# Nanobody mutations at the interface with the 13 kDa ribonucleoprotein-associated protein

The starting design is a 119-residue nanobody that sits against helices and adjoining loops of the eukaryotic 13 kDa ribonucleoprotein-associated protein. Every structure and binding outcome described here is computed, not measured.

Target sequence: MSAPNPKAFPLADANLTNQILDLVQQAGQYKQLKKGANEATKTLNRGIAEFIVLTADTEPIEILLHLPLLCEDKNVPYVFVPSKTALGRACDVTRPVIACSVTTNEARELQSQIETIKRKIETLLI

Starting design: QVQLQESGGGLVQAGGSLRLSCAASGYTDSITIMGWYRQAPGKEREFVAAIDIPGPTLYADSVKGRFTISRDNAKNTVYLQMNSLKPEDTAVYYCAAFDLSSLDAESYWGQGTQVTVSS

The predicted pose of the binder on its target:
């Protein structure tokens, strides 16, 4: 197993990864999920992204690095999880997903859980 | 299928300049990022520069201020202007293109062009 890519910062630990992937799965059920790097970029430009999930095993990692820069510009939390295959499963698809966006919803059914994860991500970015 | 053809490599004295070109052909409509990587003998391939449309340009710290990446979208061609070249810039330079239009990424690589910087 390769060492983690140092450019994949911040990297969620195993416990936080499980919480993020569970929330991603729920976001999909509530139609608050956009899958793929291009779709994630669109949500940031449209101002509807709550937080962005990226994957640390994407090679080459540089193809994702415009997303951290855009997130910082838009003041949106972002975090890497270790596995694009695991993110794909959380997104309820059978192929890897290199990035996704958890989006806003006026119903706010998931809002408490989203805010909890956003705060945890923000402590990693310091 | 996407094919990449690099050109512009060669031998240059330290302090000199070179301009690399990479032309993309084939089914290029979904290519969103193009860039350059390099590999010196006995070292791992390393990132040099990338350009996204409409996103930012990115540079490795070791080349910032000396190298400039640019793109001609009409020709699907990316350029790397290399100024103030140093012997440590000696490497095979690879053009890369990336399709991010789906859930995963697909990557395409050129055959590489040699850049040699003599002291």

Numbering is sequential along each chain and follows no antibody scheme. The binder's Ile33 (CDR1), Tyr37 and Phe47 (framework) and Phe98 (CDR3) gather around the target's Pro60, Glu62 and Ile63. In CDR2, Pro56 rests against target His66 and Leu69. CDR3 extends onward: Leu100 meets target Ala37 and Ile63, Leu103 forms a backbone hydrogen bond with target Ile98, and Asp104 makes a salt bridge with target Lys84.

## 1. Asp104→Tyr

Asp104→Tyr in CDR3 is predicted to weaken binding greatly. Aspartate offers a compact negative charge to target Lys84, which a bulky, neutral ring cannot do. That loss is a plausible cause, although the mutant cannot be placed reliably on the target.

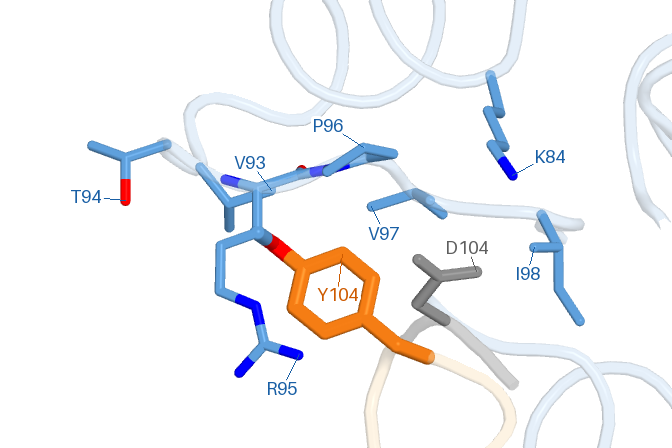
Asp104→Tyr, with the old side chain in gray, the new in orange, and target Lys84 and Val93 through Ile98 in blue. In every panel, a dashed line is a polar contact in that particular model; the text goes by what most predictions agree on, which may be fewer bonds.

## 2. Ser101→Tyr

With Ser101→Tyr in CDR3, predicted affinity is lower than for the starting design. Serine only grazes target Asn38, whereas tyrosine lies against it, and the backbone of binder Leu100 loses its hydrogen bond to that asparagine. The ring may crowd this part of the loop.

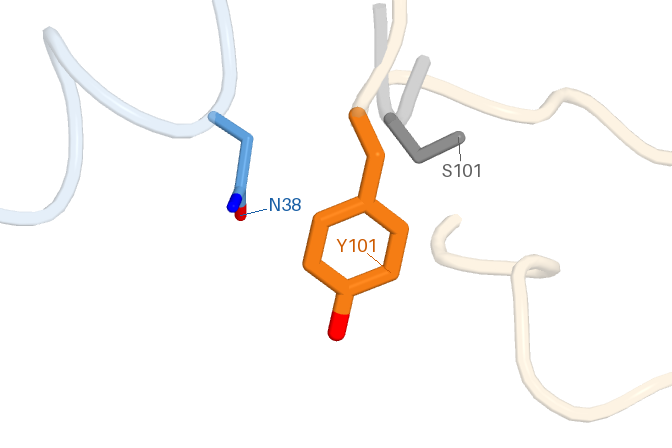
Ser101→Tyr beside target Asn38.

## 3. Ser102→Gly

Ser102→Gly is predicted to be advantageous, and this design becomes the current lead. The CDR3 residue still brushes target Gly36 and Ala37 but no longer reaches Arg95. Binder Leu100 again loses its hydrogen bond to target Asn38, so that bond alone does not decide the outcome. The contacts reveal no gain, though glycine may let the loop turn with less strain.

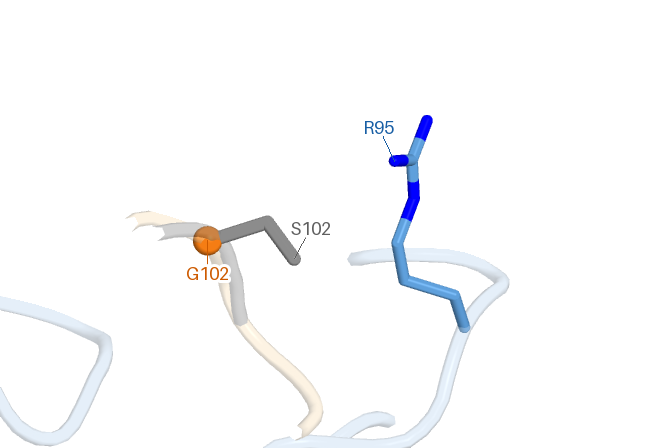
Ser102→Gly near target Arg95.

## 4. Pro54→Asp + Pro56→Ile

The CDR2 pair Pro54→Asp + Pro56→Ile is expected to help, and both mutations are carried forward. Position 54 has no persistent target contact before or after. Pro56 leans on target His66 and Leu69, while isoleucine merely skims Leu69. Added contact cannot explain the result; removing one or both rigid prolines may relax the loop.

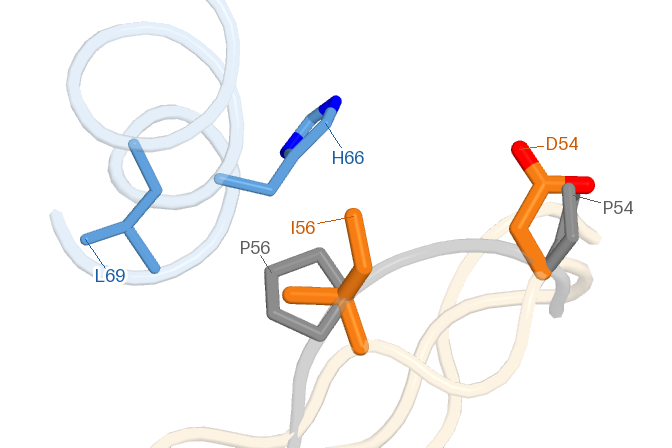
Pro54→Asp + Pro56→Ile with target His66 and Leu69.

## 5. Gly102→Trp + Leu103→Trp + Asp104→Phe

Gly102→Trp + Leu103→Trp + Asp104→Phe is predicted to be severely damaging. In the current lead, this CDR3 segment passes target Gly36 and Ala37, sets its leucine against Lys35, Val93 and Val97, and pairs its aspartate with Lys84. The mutant has no dependable bound model. Three consecutive aromatics remove the charge and probably overfill the space.

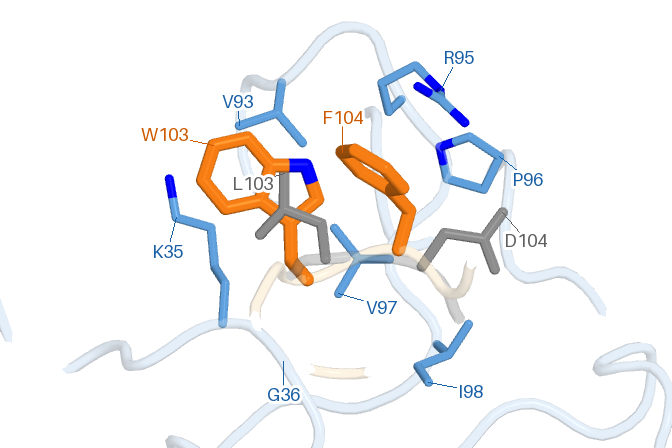
Leu103→Trp + Asp104→Phe near target Lys35, Val93, Val97 and Ile98.

## 6. Leu103→Gly + Asp104→Gly

Predicted affinity is lower with Leu103→Gly + Asp104→Gly. Gly103 keeps the backbone hydrogen bond with target Ile98, which needs no side chain, but the leucine's hydrophobic packing and the salt bridge to target Lys84 disappear. In CDR2, Ile56 settles against target His66 and Leu69, and binder Leu58 also meets that leucine, apparently without making up the loss.

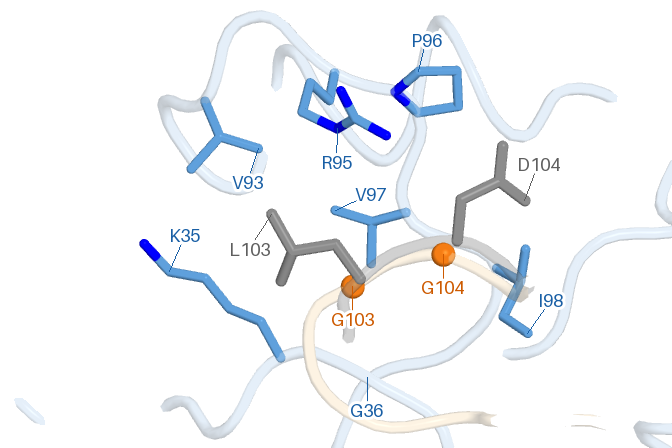
Leu103→Gly + Asp104→Gly near target Lys35, Val93, Val97 and Ile98.

## 7. Asp52→Thr + Ile56→Tyr + Ser107→Lys

Asp52→Thr + Ile56→Tyr + Ser107→Lys is predicted to strengthen binding, and all three mutations enter the current lead. In CDR2, Thr52 rests on target His66, which aspartate scarcely reaches. Tyr56 spreads over target His66, Leu69 and Leu70 and hydrogen-bonds to Asp73.

In CDR3, where Ser107 has no lasting contact, lysine lies along target Pro60 and hydrogen-bonds to the Glu59 backbone, a role suited to its long, amine-tipped chain. Binder Leu100 also gains a backbone hydrogen bond with target Asn38. This comparison alone cannot apportion the credit.

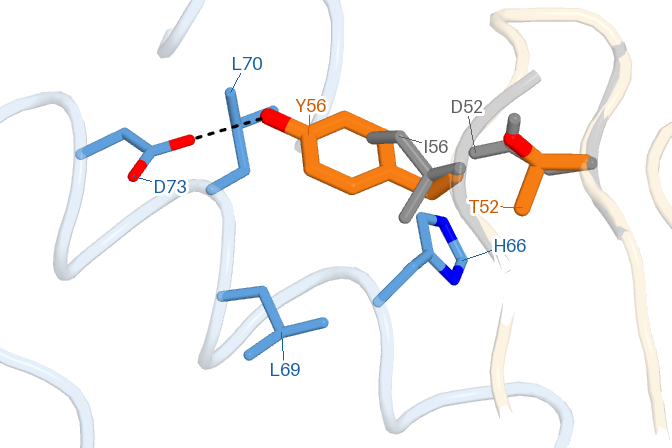
Asp52→Thr + Ile56→Tyr with target His66, Leu69, Leu70 and Asp73.

## 8. Lys107→Tyr

Lys107→Tyr is expected to hurt, so lysine stays. Tyrosine preserves the hydrogen bond to the target's Glu59 backbone and the contact with Pro60, and adds packing against Glu59. These contacts do not account for the decline, but lysine's positive charge may be useful near the glutamate.

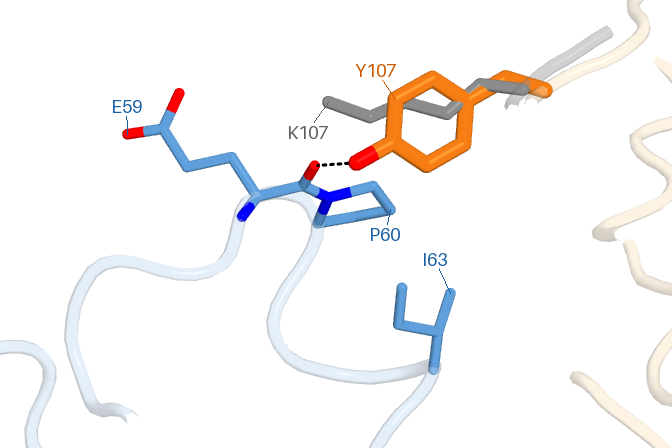
Lys107→Tyr beside target Glu59, Pro60 and Ile63.

## 9. Ile33→Met

Ile33→Met in CDR1 is predicted to be tolerated, with no clear change, and the current lead keeps isoleucine. Both side chains lie against target Ile63 and His66, although with methionine binder Lys107 no longer rests on target Pro60. Either medium-sized hydrophobic residue seems adequate here.

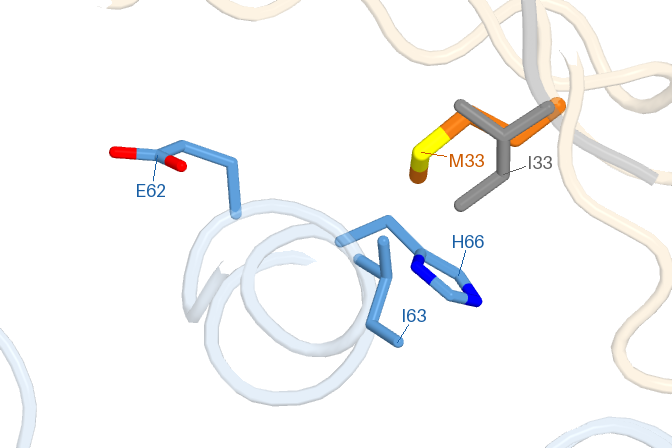
Ile33→Met with target Glu62, Ile63 and His66.

## 10. Leu58→Lys

Leu58→Lys in CDR2 gives a much lower predicted affinity. Leucine makes a hydrophobic contact with target Leu65 that lysine largely gives up. Binder Tyr56 also loses its packing against target Leu69 and its hydrogen bond to Asp73. A charged group probably suits this nonpolar helix surface poorly and unsettles its neighbours.

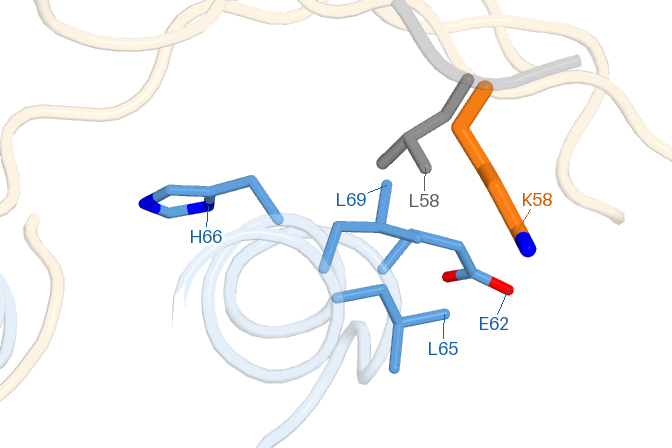
Leu58→Lys with target Glu62, Leu65, His66 and Leu69.

## 11. Leu58→Gly + Asp104→Asn

Binding is predicted to weaken sharply with Leu58→Gly + Asp104→Asn. Glycine loses touch with target Leu65, and asparagine, similar to aspartate in shape but neutral, forms no salt bridge with target Lys84. Elsewhere, binder Tyr37 and Tyr56 lose their hydrogen bonds to target Glu62 and Asp73, and binder Leu100 loses its packing against target Ile63. Either mutation could drive this wider loosening.

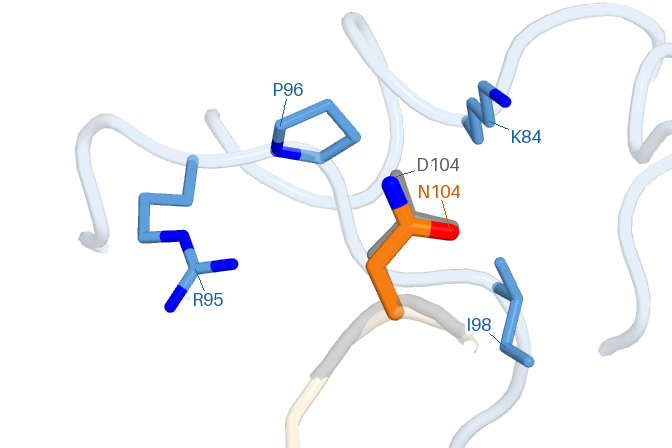
Asp104→Asn near target Lys84, Arg95, Pro96 and Ile98.

## 12. Tyr56→Arg + Asp104→Ser

Tyr56→Arg + Asp104→Ser is predicted to be damaging. Arginine makes only glancing contact with target His66 and Leu70 and, despite its charge, does not take over tyrosine's bond to Asp73. Serine brushes target Pro96 and Ile98 and gives up the Lys84 salt bridge. That loss probably contributes, though the two effects are not separated.

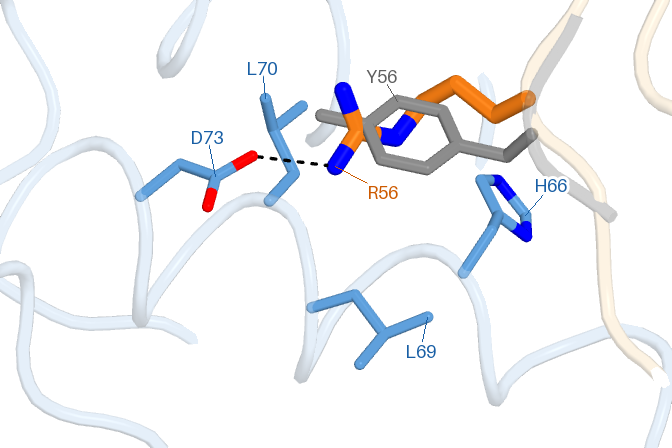
Tyr56→Arg with target His66, Leu69, Leu70 and Asp73.

## 13. Phe98→Ser

Phe98→Ser in CDR3 is expected to hurt substantially. The phenyl ring covers target Pro60 and Ile63, whereas serine only just reaches Ile63. A small polar side chain probably leaves this hydrophobic patch poorly filled.

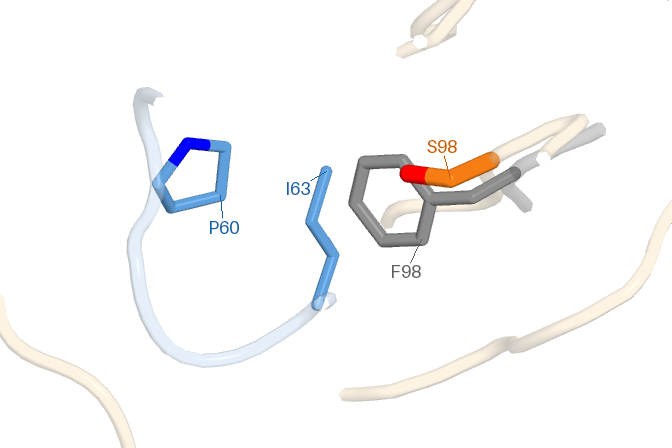
Phe98→Ser beside target Pro60 and Ile63.

## 14. Tyr56→Val + Gly102→Lys + Asp104→Tyr

For Tyr56→Val + Gly102→Lys + Asp104→Tyr, predicted affinity is far lower. Valine retains only target His66, and lysine grazes target Gly36. Tyr104 lies against target Arg95 instead of pairing with Lys84, while binder Leu100 loses its backbone bond with target Asn38. The missing salt bridge is a likely contributor, since Asp104→Tyr alone is also predicted to be very damaging.

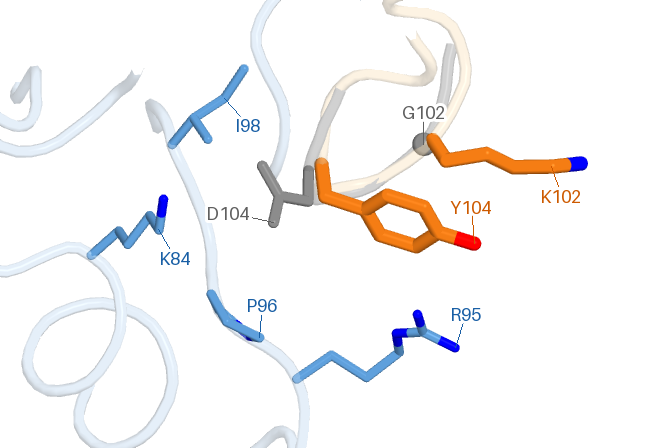
Gly102→Lys + Asp104→Tyr near target Lys84, Arg95, Pro96 and Ile98.

## 15. Phe98→Glu

Phe98→Glu is predicted to weaken binding drastically, and no trustworthy bound arrangement emerges. Taking the ring's place over target Pro60 and Ile63 would probably require the carboxylate to shed water without a compensating partner. As with serine, the result suggests a need for nonpolar bulk.

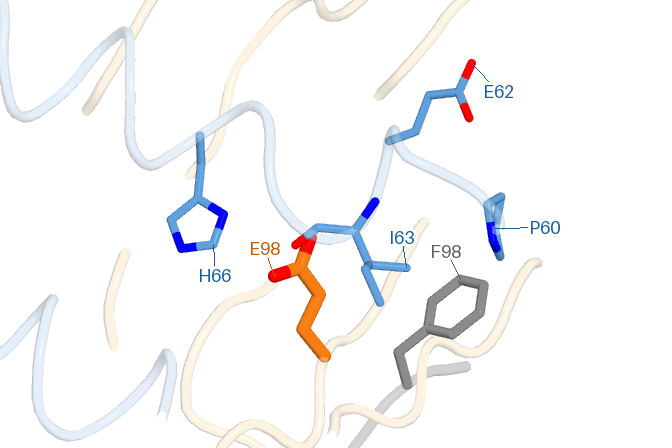
Phe98→Glu with target Pro60, Glu62, Ile63 and His66.

## 16. Tyr56→Ile

With Tyr56→Ile, predicted affinity is higher, and isoleucine returns to the current lead. It rests on target His66 but gives up tyrosine's contacts with Leu69, Leu70 and Asp73, so the contacts leave the improvement unexplained. The result suggests that the gain in design 7 comes from Asp52→Thr, Ser107→Lys or both.

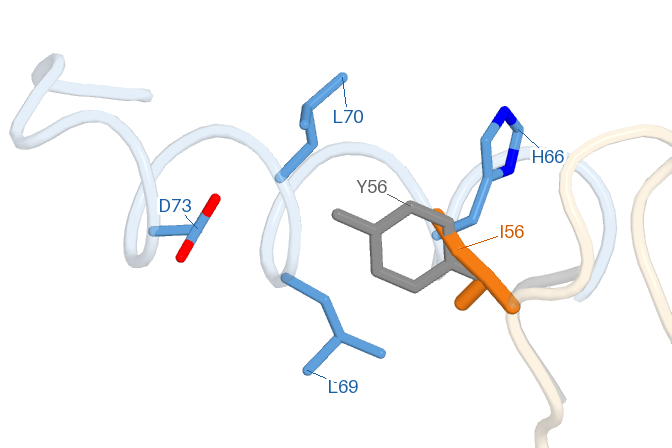
Tyr56→Ile with target His66, Leu69, Leu70 and Asp73.

## 17. Phe98→Trp + Leu100→Phe + Ser101→Tyr

Phe98→Trp + Leu100→Phe + Ser101→Tyr is expected to hurt severely. In the current lead, Phe98 and Leu100 share target Ile63, and binder Ser101 lightly touches target Asn38. Enlarging all three may crowd CDR3, but the mutant's placement is too uncertain to show how.

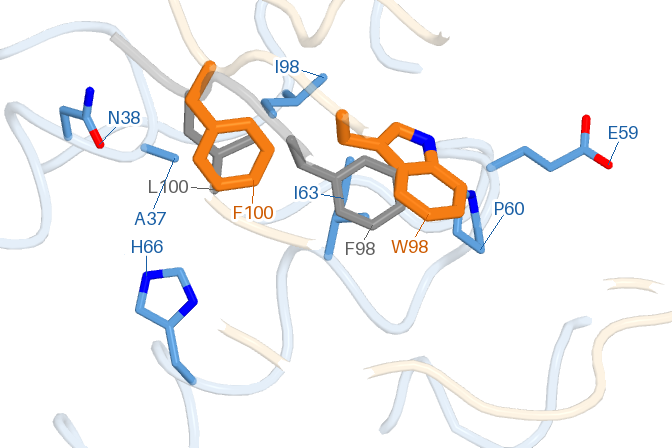
Phe98→Trp + Leu100→Phe near target Ala37, Asn38, Pro60 and Ile63.

## 18. Leu100→Met + Ser101→Glu

Leu100→Met + Ser101→Glu is predicted to weaken binding and is not carried forward. Methionine still contacts target Ile63 and hydrogen-bonds to Asn38 through its backbone, but trades target Ala37 for Ile98. Glutamate, like serine, only skims Asn38. Either the loss of leucine's branched shape or the added charge could be responsible.

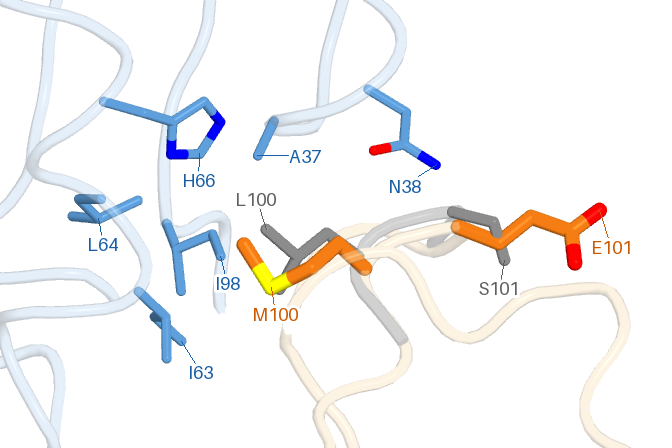
Leu100→Met + Ser101→Glu near target Ala37, Asn38, Ile63 and Ile98.

## What the predictions favor

Design 16 is the best overall, with a confidently modelled interface and a far higher predicted affinity than the starting design. It carries Asp52→Thr + Pro54→Asp + Pro56→Ile + Ser102→Gly + Ser107→Lys.

Final design: QVQLQESGGGLVQAGGSLRLSCAASGYTDSITIMGWYRQAPGKEREFVAAITIDGITLYADSVKGRFTISRDNAKNTVYLQMNSLKPEDTAVYYCAAFDLSGLDAEKYWGQGTQVTVSS

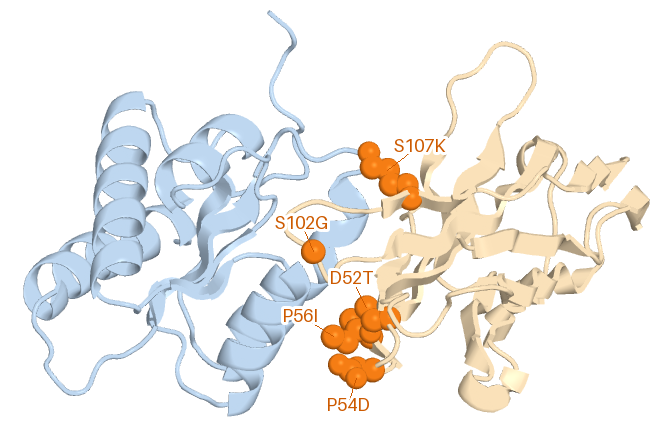
The final complex, with the target in pale blue, the binder in pale orange and side chains that differ from the start as orange spheres.

The predictions favor a binder with well-fitted hydrophobic side chains and a few specific polar partners. Single mutations give the strongest support to an aromatic Phe98 over target Pro60 and Ile63, an aliphatic Leu58 against target Leu65, and an acidic Asp104 opposite target Lys84. Binder Leu100 and Leu103 add nonpolar packing and backbone hydrogen bonds to target Asn38 and Ile98. Framework Tyr37 and Phe47 contact target Glu62, and binder Thr32 hydrogen-bonds to target Asn38, although these positions are untested.

Around this core, the models prefer glycine at binder position 102, lysine over tyrosine at 107, and isoleucine over tyrosine at 56, where it joins Thr52 against target His66. Binder position 33 accepts isoleucine or methionine. They disfavor polar or charged replacements at 58 and 98, removal of the charge at 104, and added aromatic bulk along positions 100 to 104 of CDR3. A side chain that touches more of this target does not necessarily raise predicted affinity.